# Side-chain changes in a nanobody designed against TusB

Target, protein TusB: MTAIQTLHILNKSPDHPRATRCLEMVAEEDCLLLIGGGVLLLATDNLPGISRVFALTQDLDARGLANLAGNVSAVDYAEMVSLSVQAQRVISW

Starting nanobody, numbered sequentially along the chain: QVQLQESGGGLVQPGGSLRLSCAASGFTDDDSIMGWVRQAPGEGREWVSAIRLGDGGTYYADSVKGRFTIARDNVKNTLYLLMDSLKSDDTAVYYCARLPLGVDGDEPVESYWGQGTQVTVSS

In silico complex, binder last:
């Protein structure tokens, strides 16, 4: 796993202003983790500029989005915790 | 003001036991993950155990399953790590961490870390 400067955790739906702010702040050395309603971003065009995107499996399954996880990696809770300890900083949006 | 304070580290013999405590203050009840991360000299950080505060679900690294138990006292807002059957490989600095999963305030929130407590397992 390449080093992670900031892990951004987003639980806001695509229409929320904080979702837009979060996506603007994701740098090349960062990762984006989608949880809760944030996984709905996979049904939008807003992610093409972000190379390392993860989504919580439980939330994908709850919303029927597992088939839309093209360039994203689905993670369980243990993997989400592992990502968080690998990052230098974690920000929840 | 949000704070995490660890305690309970020390020197023990192999096979011994310790209980680590993490007192949390300044937090509201929210959907967070709290847990214990350890780092041995020359090693990366490793999650040892975690608990999701909303549903009480627990997670353990394979290296500690069956030997360590994570528990939370909701009244005292304190997280514990009960460590049994300690081995020399368990020697590390143990950090308490809290990772918010939802943010209701006006601004994004960074994860929280304690100062660490040293656990040394040596004969």
């Amino acid at each position: 796993m390449t080093a992670i400067q900031t892990l951004h955790i987003l639980n806001k739906s695509p229409d929320h202003p904080r979702a837009t702010r979060c996506l603007e702040m994701v740098a090349e050395e960062d990762c984006l983790l989608l949880i809760g309603g944030g996984v709905l971003l996979l049904a939008t065009d807003n992610l093409p500029g972000i190379s390392r995107v993860f989504a919580l499996t439980q939330d994908l399954d709850a919303r029927g989005l597992a088939n839309l996880a093209g360039n994203v990696s689905a993670v369980d809770y243990a993997e989400m915790v592992s990502l968080s300890v690998q990052a230098q900083r974690v920000i929840s949006w | 003001q949000v704070q995490l304070q660890e305690s309970g580290g020390g020197l023990v013999q192999p096979g011994g036991s310790l209980r680590l405590s993490c007192a949390a203050s300044g937090f509201t009840d929210d959907d967070s993950i709290m847990g214990w991360v350890r780092q041995a000299p020359g090693e990366g950080r490793e999650w040892v155990s975690a608990i999701r505060l909303g549903d009480g679900g627990t997670y353990y690294a394979d290296s500690v399953k069956g030997r360590f138990t994570i528990a939370r006292d909701n009244v005292k807002n304190t997280l514990y790590l009960l460590m049994d059957s300690l081995k020399s490989d368990d020697t590390a600095v143990y950090y308490c961490a809290r990772l918010p999963l939802g943010v209701d305030g006006d601004e994004p929130v960074e994860s929280y870390w304690g100062q660490g407590t040293q656990v040394t397992v040596s004969s």

All structures and effects on binding are computed rather than measured, and may be mistaken.

## Round 1: S111M

The main point about S111M, in CDR3, is that it is predicted to strengthen the interaction with the target. Serine and methionine both form a main-chain hydrogen bond with target strand residue Val90 and rest against it, so the contacts alone do not explain the gain. The longer, nonpolar methionine may cover the valine more fully. This variant becomes the parent, the design on which further changes are made.

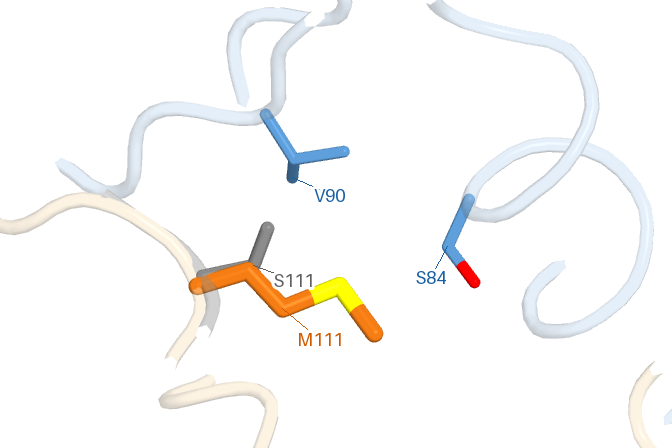
S111M, with the old side chain in gray, the new one in orange and target Ser84 and Val90 in blue. Only one of the repeated predictions is pictured each time, with dashes for its possible hydrogen bonds; the discussion ignores those that don't recur across predictions.

## Round 2: L99D

The L99D variant is expected to show weaker binding than the parent. Leu99 in CDR3 lies against target Ile9, whereas aspartate only grazes Ile9, Ser84, Val90 and Ser92. Binder Tyr59 also loses contact with target Tyr77. A short, charged side chain probably makes a poor partner for this partly hydrophobic surface, and Leu99 stays.

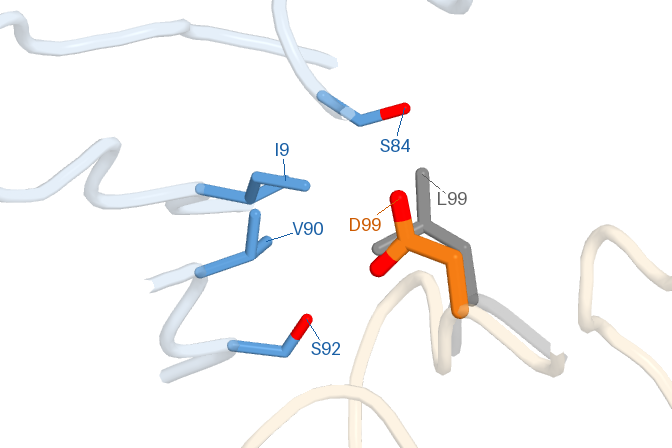
L99D beside target Ile9, Ser84, Val90 and Ser92.

## Round 3: D106E

There is reason to expect that D106E makes binding neither stronger nor weaker. At this CDR3 position, either acid only brushes Arg18 and Arg21 on a target helix. Glutamate keeps the charge and adds reach but forms no salt bridge, which suggests a peripheral position. The change is not kept.

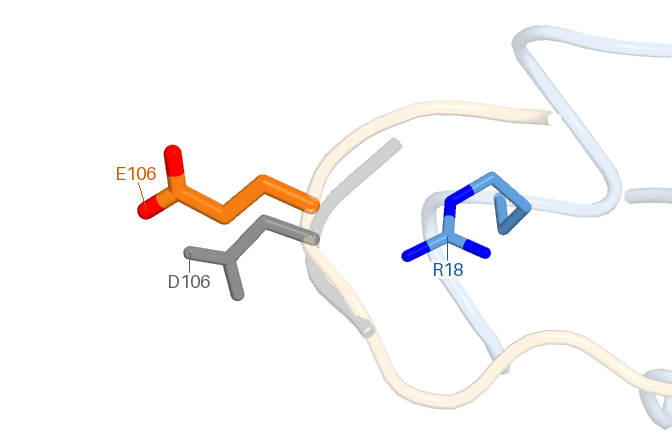
D106E near target Arg18.

## Round 4: P100N

P100N, in the prediction, leaves the strength of the interaction alone. This CDR3 residue hydrogen-bonds to target Ser92 through its backbone, and asparagine preserves the bond, which may be why the proline ring can be replaced. Binder Pro108 loses contact with target Ile91 at no evident cost. The parent retains Pro100.

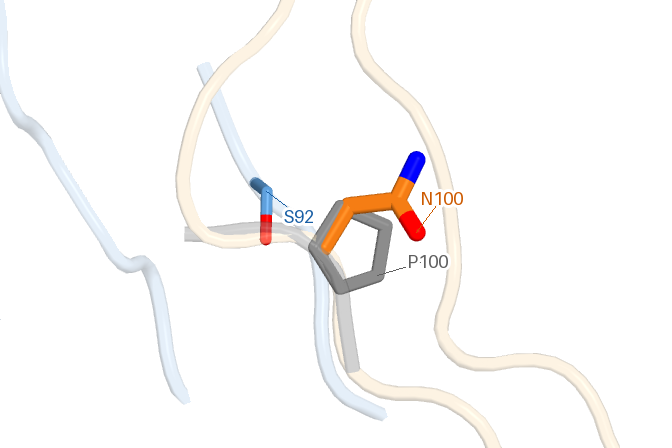
P100N and target Ser92.

## Round 5: V109I

The V109I variant is expected to bind on par with the parent. Both residues pair their CDR3 main chain with that of target Ser92. Isoleucine is β-branched like valine and probably supports the same extended conformation, but its extra carbon finds no new partner. Elsewhere, binder Tyr59 slips off target Tyr77. Val109 remains.

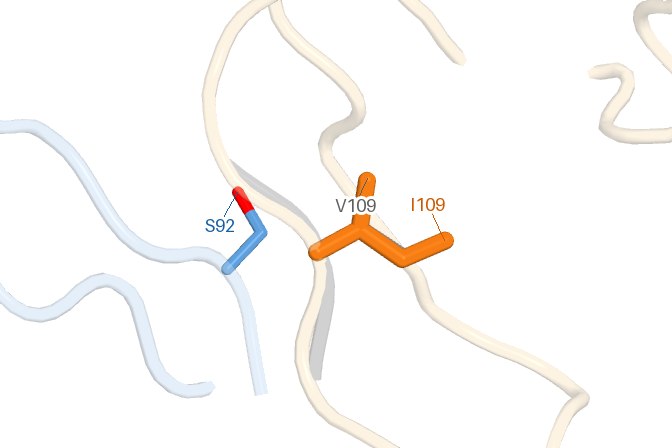
V109I alongside target Ser92.

## Round 6: A50I

There are grounds to expect that A50I, in CDR2, makes little difference to binding. Alanine only skims target Tyr77, while isoleucine reaches target Val81, and binder Trp47 gains a hydrogen bond to target Ser82. However, binder Ile33 and Pro108 lose their contacts with target Val81 and Ile91, respectively. Gains and losses may cancel, and the change is not carried forward.

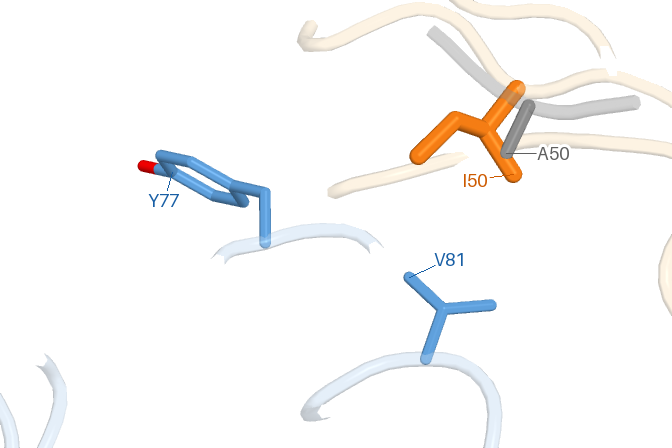
A50I with target Tyr77 and Val81.

## Round 7: P108L

The point to note about P108L is that it weakens the modelled interaction. Proline and leucine at this CDR3 position both lie against target Ile91 and Trp93, so no lost contact accounts for the result. One possibility is that the proline ring holds the loop in shape just before it pairs with the target strand, a restraint leucine cannot supply. Pro108 is retained.

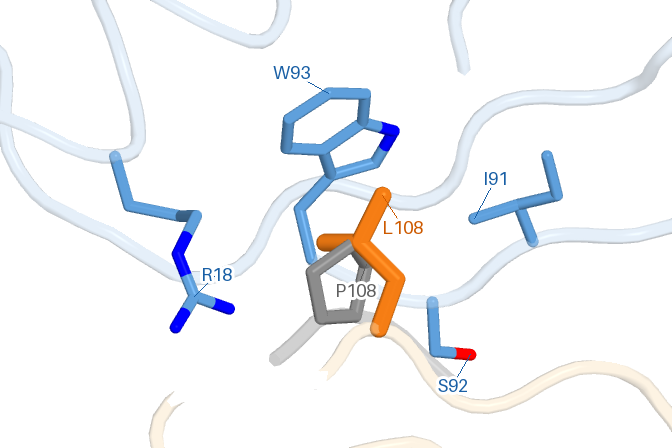
P108L among target Arg18, Ile91, Ser92 and Trp93.

## Round 8: G102Y

The G102Y variant is predicted to show stronger binding than the parent. Gly102 in CDR3 has no side chain and scarcely reaches target Asn11. Tyrosine settles against both Asn11 and Lys12 in a target loop. An aromatic ring can lie along an amide or the aliphatic stem of a lysine, so the gain plausibly comes from newly covered surface. G102Y joins S111M in the parent.

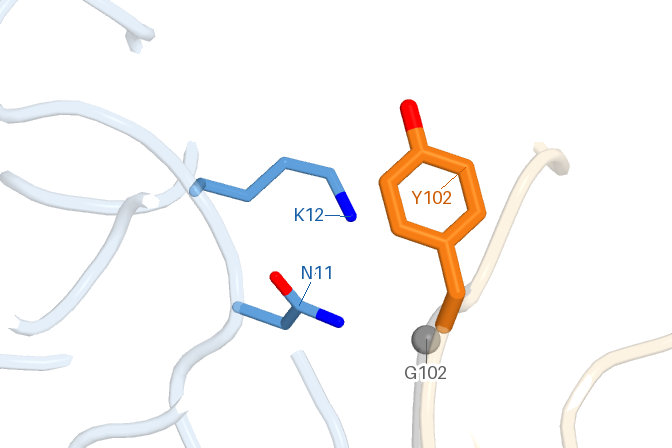
G102Y beside target Asn11 and Lys12.

## Round 9: L99Y

There is reason to expect that L99Y makes binding weaker. Tyrosine keeps the contact with target Ile9 and adds Ser84 and Val90. However, binder Trp47 loses hydrogen bonds to target Ser84 and the Val81 backbone, and the backbone of binder Leu101 loses its bond to target Asn11. The ring may be too bulky for the site, making its own contacts at its neighbors' expense. The parent keeps Leu99.

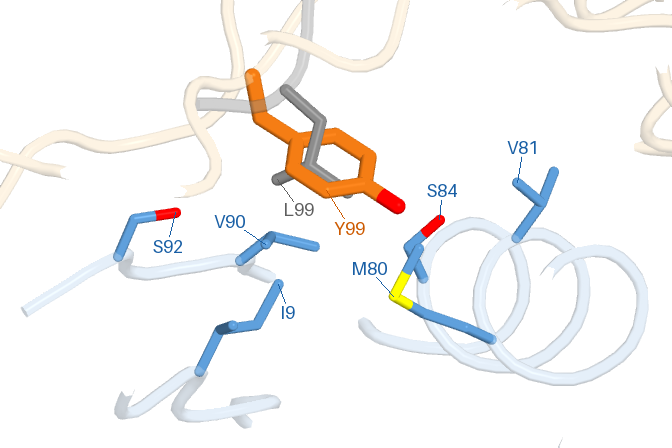
L99Y among target Ile9, Met80, Val81, Ser84, Val90 and Ser92.

## Round 10: L99D with Tyr102 present

On the parent that now carries Tyr102, L99D is predicted to weaken the interaction greatly. Aspartate trades leucine's contact with target Ile9 for a hydrogen bond to target Ser92, and binder Trp47 loses its bond to target Ser84. The new bond probably cannot repay the lost nonpolar packing and the cost of stripping water from a carboxylate. The change is again set aside.

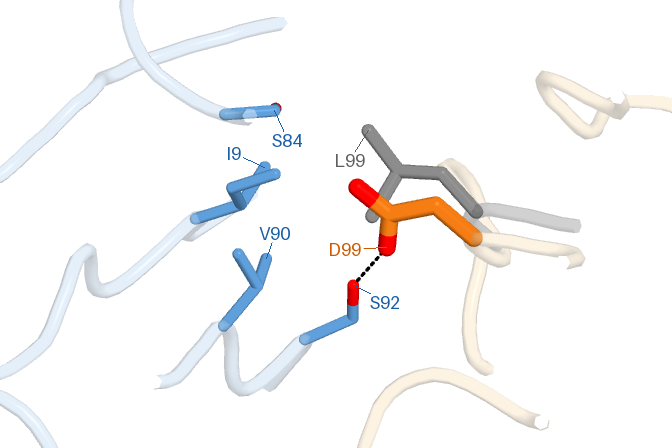
L99D with target Ile9, Ser84, Val90 and Ser92.

## Round 11: M111D

The M111D variant is expected to bind far more weakly than the parent. Aspartate holds the main-chain bond to target Val90 but no longer packs against that residue, although binder Leu99 now does. Binder Val37 and Leu101 lose contact with target Val85 and Met80, respectively, and binder Trp47 loses its bond to the target Val81 backbone. A charge beside this nonpolar patch appears to unsettle the wider interface. Met111 stays.

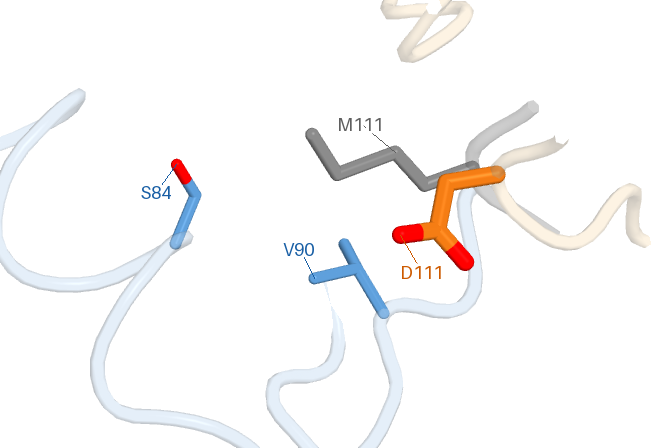
M111D near target Ser84 and Val90.

## Round 12: L101Q

There is reason to expect that L101Q, in CDR3, makes binding much weaker. Glutamine retains leucine's backbone bond to target Asn11 and its contacts with target Ile35 and Met80. Binder Ala50 gains contact with target Val81, while binder Trp47 loses its hydrogen bonds to target Val81 and Ser84. The likely difficulty is that a polar amide now faces hydrophobic side chains that offer little to replace its bonds to water. Leu101 is kept.

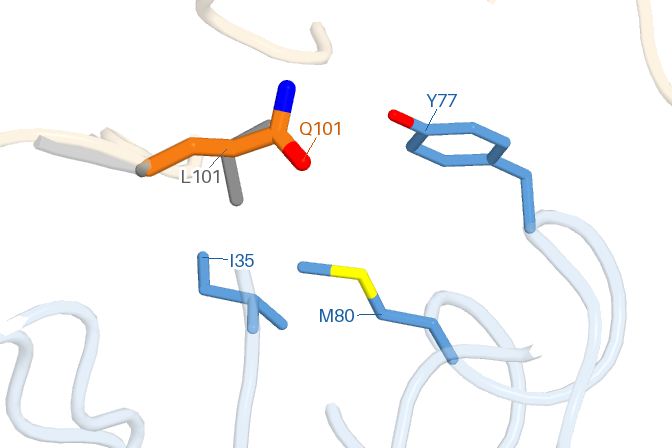
L101Q beside target Ile35, Tyr77 and Met80.

## Round 13: I33M

The main point about I33M, in CDR1, is that it strengthens the computed interaction. Isoleucine touches target Val81, whereas methionine lies against Tyr77 and Met80 on the same helix. Binder Trp47 exchanges its hydrogen bonds to target Val81 and Ser84 for packing against Ala78 and Ser82, and binder Met111 gains contact with target Ser84. The flexible, unbranched side chain may let the helix seat more closely. I33M enters the parent.

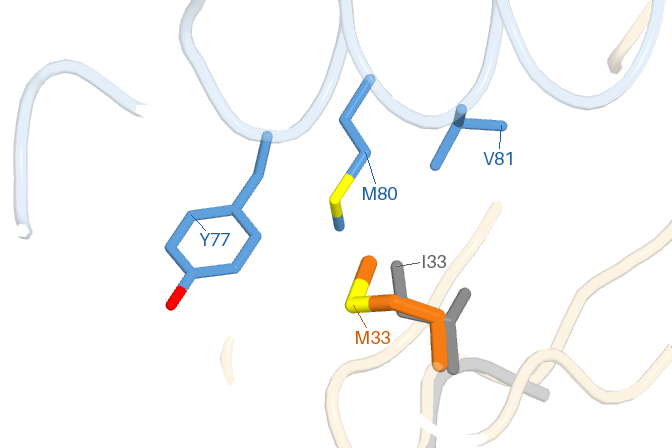
I33M with target Tyr77, Met80 and Val81.

## Round 14: R52L

The R52L variant is predicted to show weaker binding than the parent. Arg52 in CDR2 both leans on target Tyr77 and hydrogen-bonds to it, and leucine preserves only the packing. Binder Met33 picks up target Val81, but this apparently does not make up for the missing polar interaction. Arg52 remains.

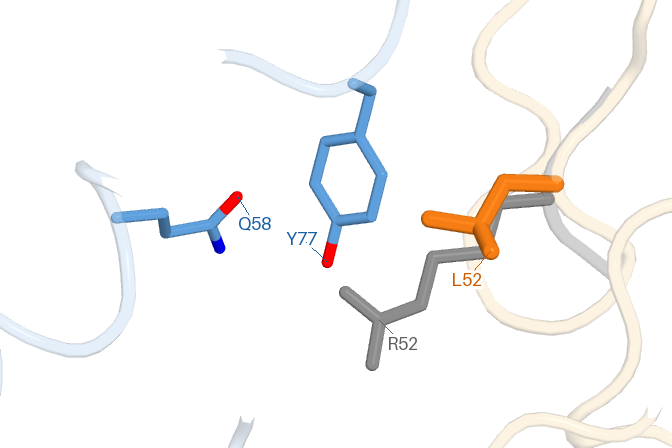
R52L near target Gln58 and Tyr77.

## Round 15: E110Y

There are grounds to expect that E110Y, in CDR3, makes binding weaker. Glu110 rests against target Arg89 and forms a salt bridge with it. Tyrosine touches Arg89 and Ile91 but cannot pair with the charge, a likely cause of the decline. Along the loop, binder Tyr102 shifts from target Lys12 to Ile35, binder Leu101 loses its bond to target Asn11, and binder Pro108 leaves Ile91. The change is dropped.

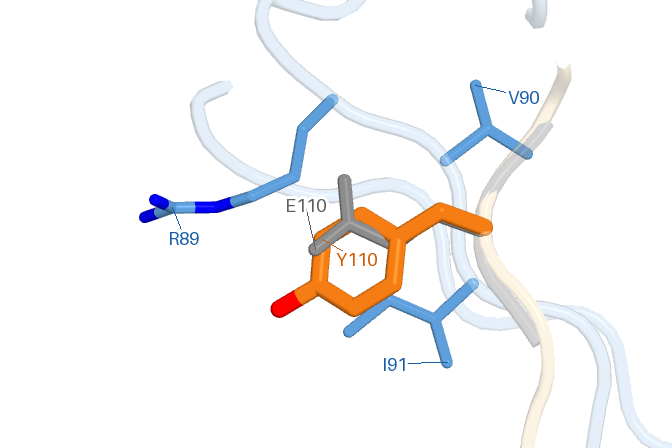
E110Y alongside target Arg89, Val90 and Ile91.

## Round 16: V109A

V109A, in the prediction, weakens the interaction with the target. The main-chain bond to target Ser92 survives, but binder Leu101 loses its bond to target Asn11, and binder Tyr102 and Pro108 part from target Lys12 and Ile91, respectively. Since isoleucine is tolerated here, a larger, β-branched side chain may help to hold CDR3 in position. The parent retains Val109.

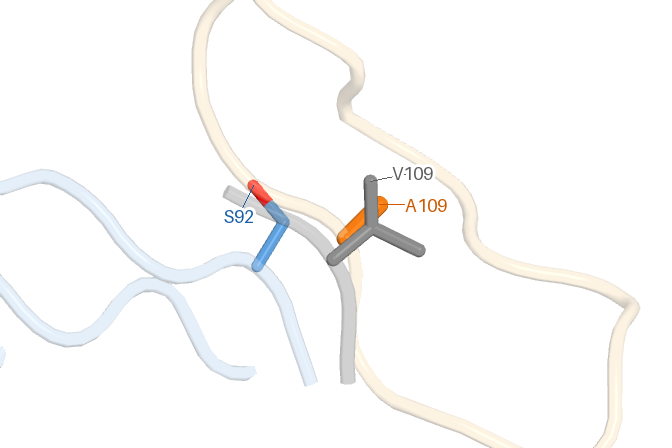
V109A and target Ser92.

## Round 17: Y59I

The Y59I variant is expected to show binding comparable to the parent's. Tyr59 in CDR2 sits against target Tyr77, while isoleucine meets Ala78 and Val81 on the same helix instead. One nonpolar contact seems able to stand in for another at this position. The change is not adopted.

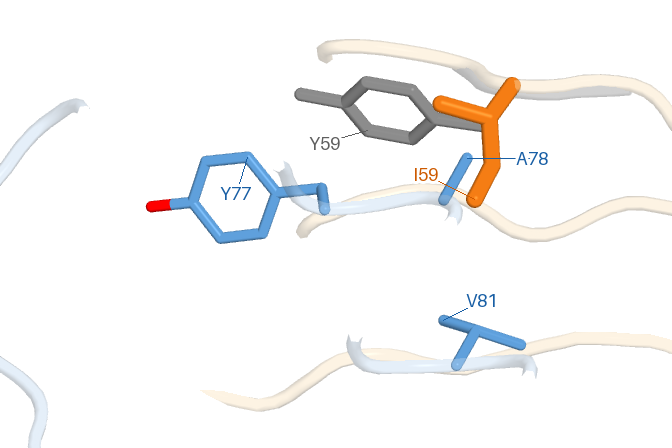
Y59I beside target Tyr77, Ala78 and Val81.

## Round 18: M111F

There is reason to expect that M111F makes binding far weaker. Phenylalanine keeps both the main-chain bond and the packing with target Val90 but loses target Ser84. Binder Tyr102 also leaves target Lys12, and the backbone of binder Val103 loses its bond to target Arg18. The rigid ring may displace CDR3 where methionine can bend to fit, so hydrophobicity alone seems insufficient. Met111 is retained.

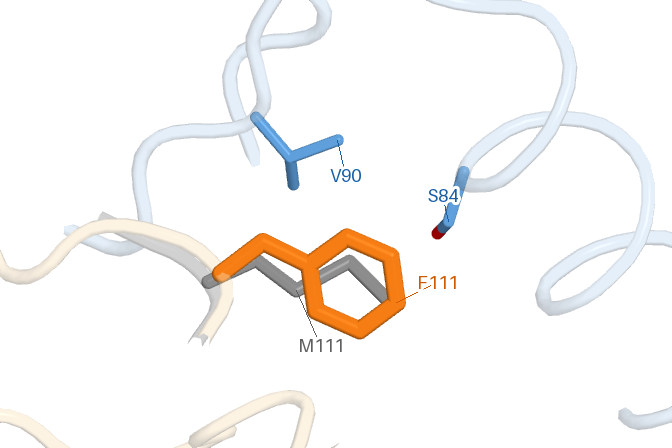
M111F with target Ser84 and Val90.

## The design carrying I33M, G102Y and S111M

The best design overall is the parent formed in round 13, which is predicted to bind far better than the starting nanobody and has a confidently modelled interface.

Final sequence: QVQLQESGGGLVQPGGSLRLSCAASGFTDDDSMMGWVRQAPGEGREWVSAIRLGDGGTYYADSVKGRFTIARDNVKNTLYLLMDSLKSDDTAVYYCARLPLYVDGDEPVEMYWGQGTQVTVSS

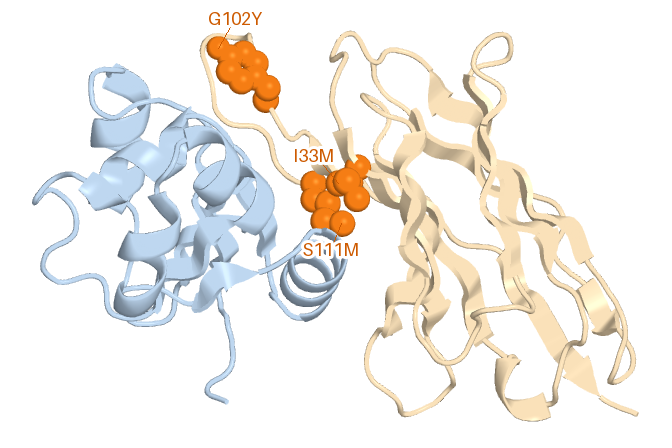
The final complex, with the target in pale blue, the binder in pale orange and the side chains changed by I33M, G102Y and S111M as orange spheres.

## What the predictions favor against TusB

The predictions favor a CDR3 whose backbone pairs with the target strand, through binder positions 109 and 111 to target Ser92 and Val90. Along this stretch they prefer proline over leucine at 108, valine or isoleucine over alanine at 109, and glutamate at 110 opposite target Arg89. Position 111 suits a flexible, nonpolar side chain: methionine improves on serine, while aspartate and phenylalanine fall far below methionine.

Earlier in CDR3, leucine is favored at 99 against target Ile9 and at 101 against target Ile35 and Met80, with tyrosine at 102 covering target Asn11 and Lys12. The target helix from Tyr77 to Val85 is best met by methionine at binder position 33 and a hydrogen-bonding arginine at 52. Framework residues Val37 and Trp47 also lie against this helix, although neither is varied. Binder positions 50, 59, 100 and 106 tolerate the replacements tried, without predicted benefit.

The changes most worth avoiding place negative charge at 99 or 111, a polar amide at 101, or an aromatic ring at 111 or, less severely, at 99. At these positions, matching the size and nonpolar character of the site appears to matter more than touching additional target residues.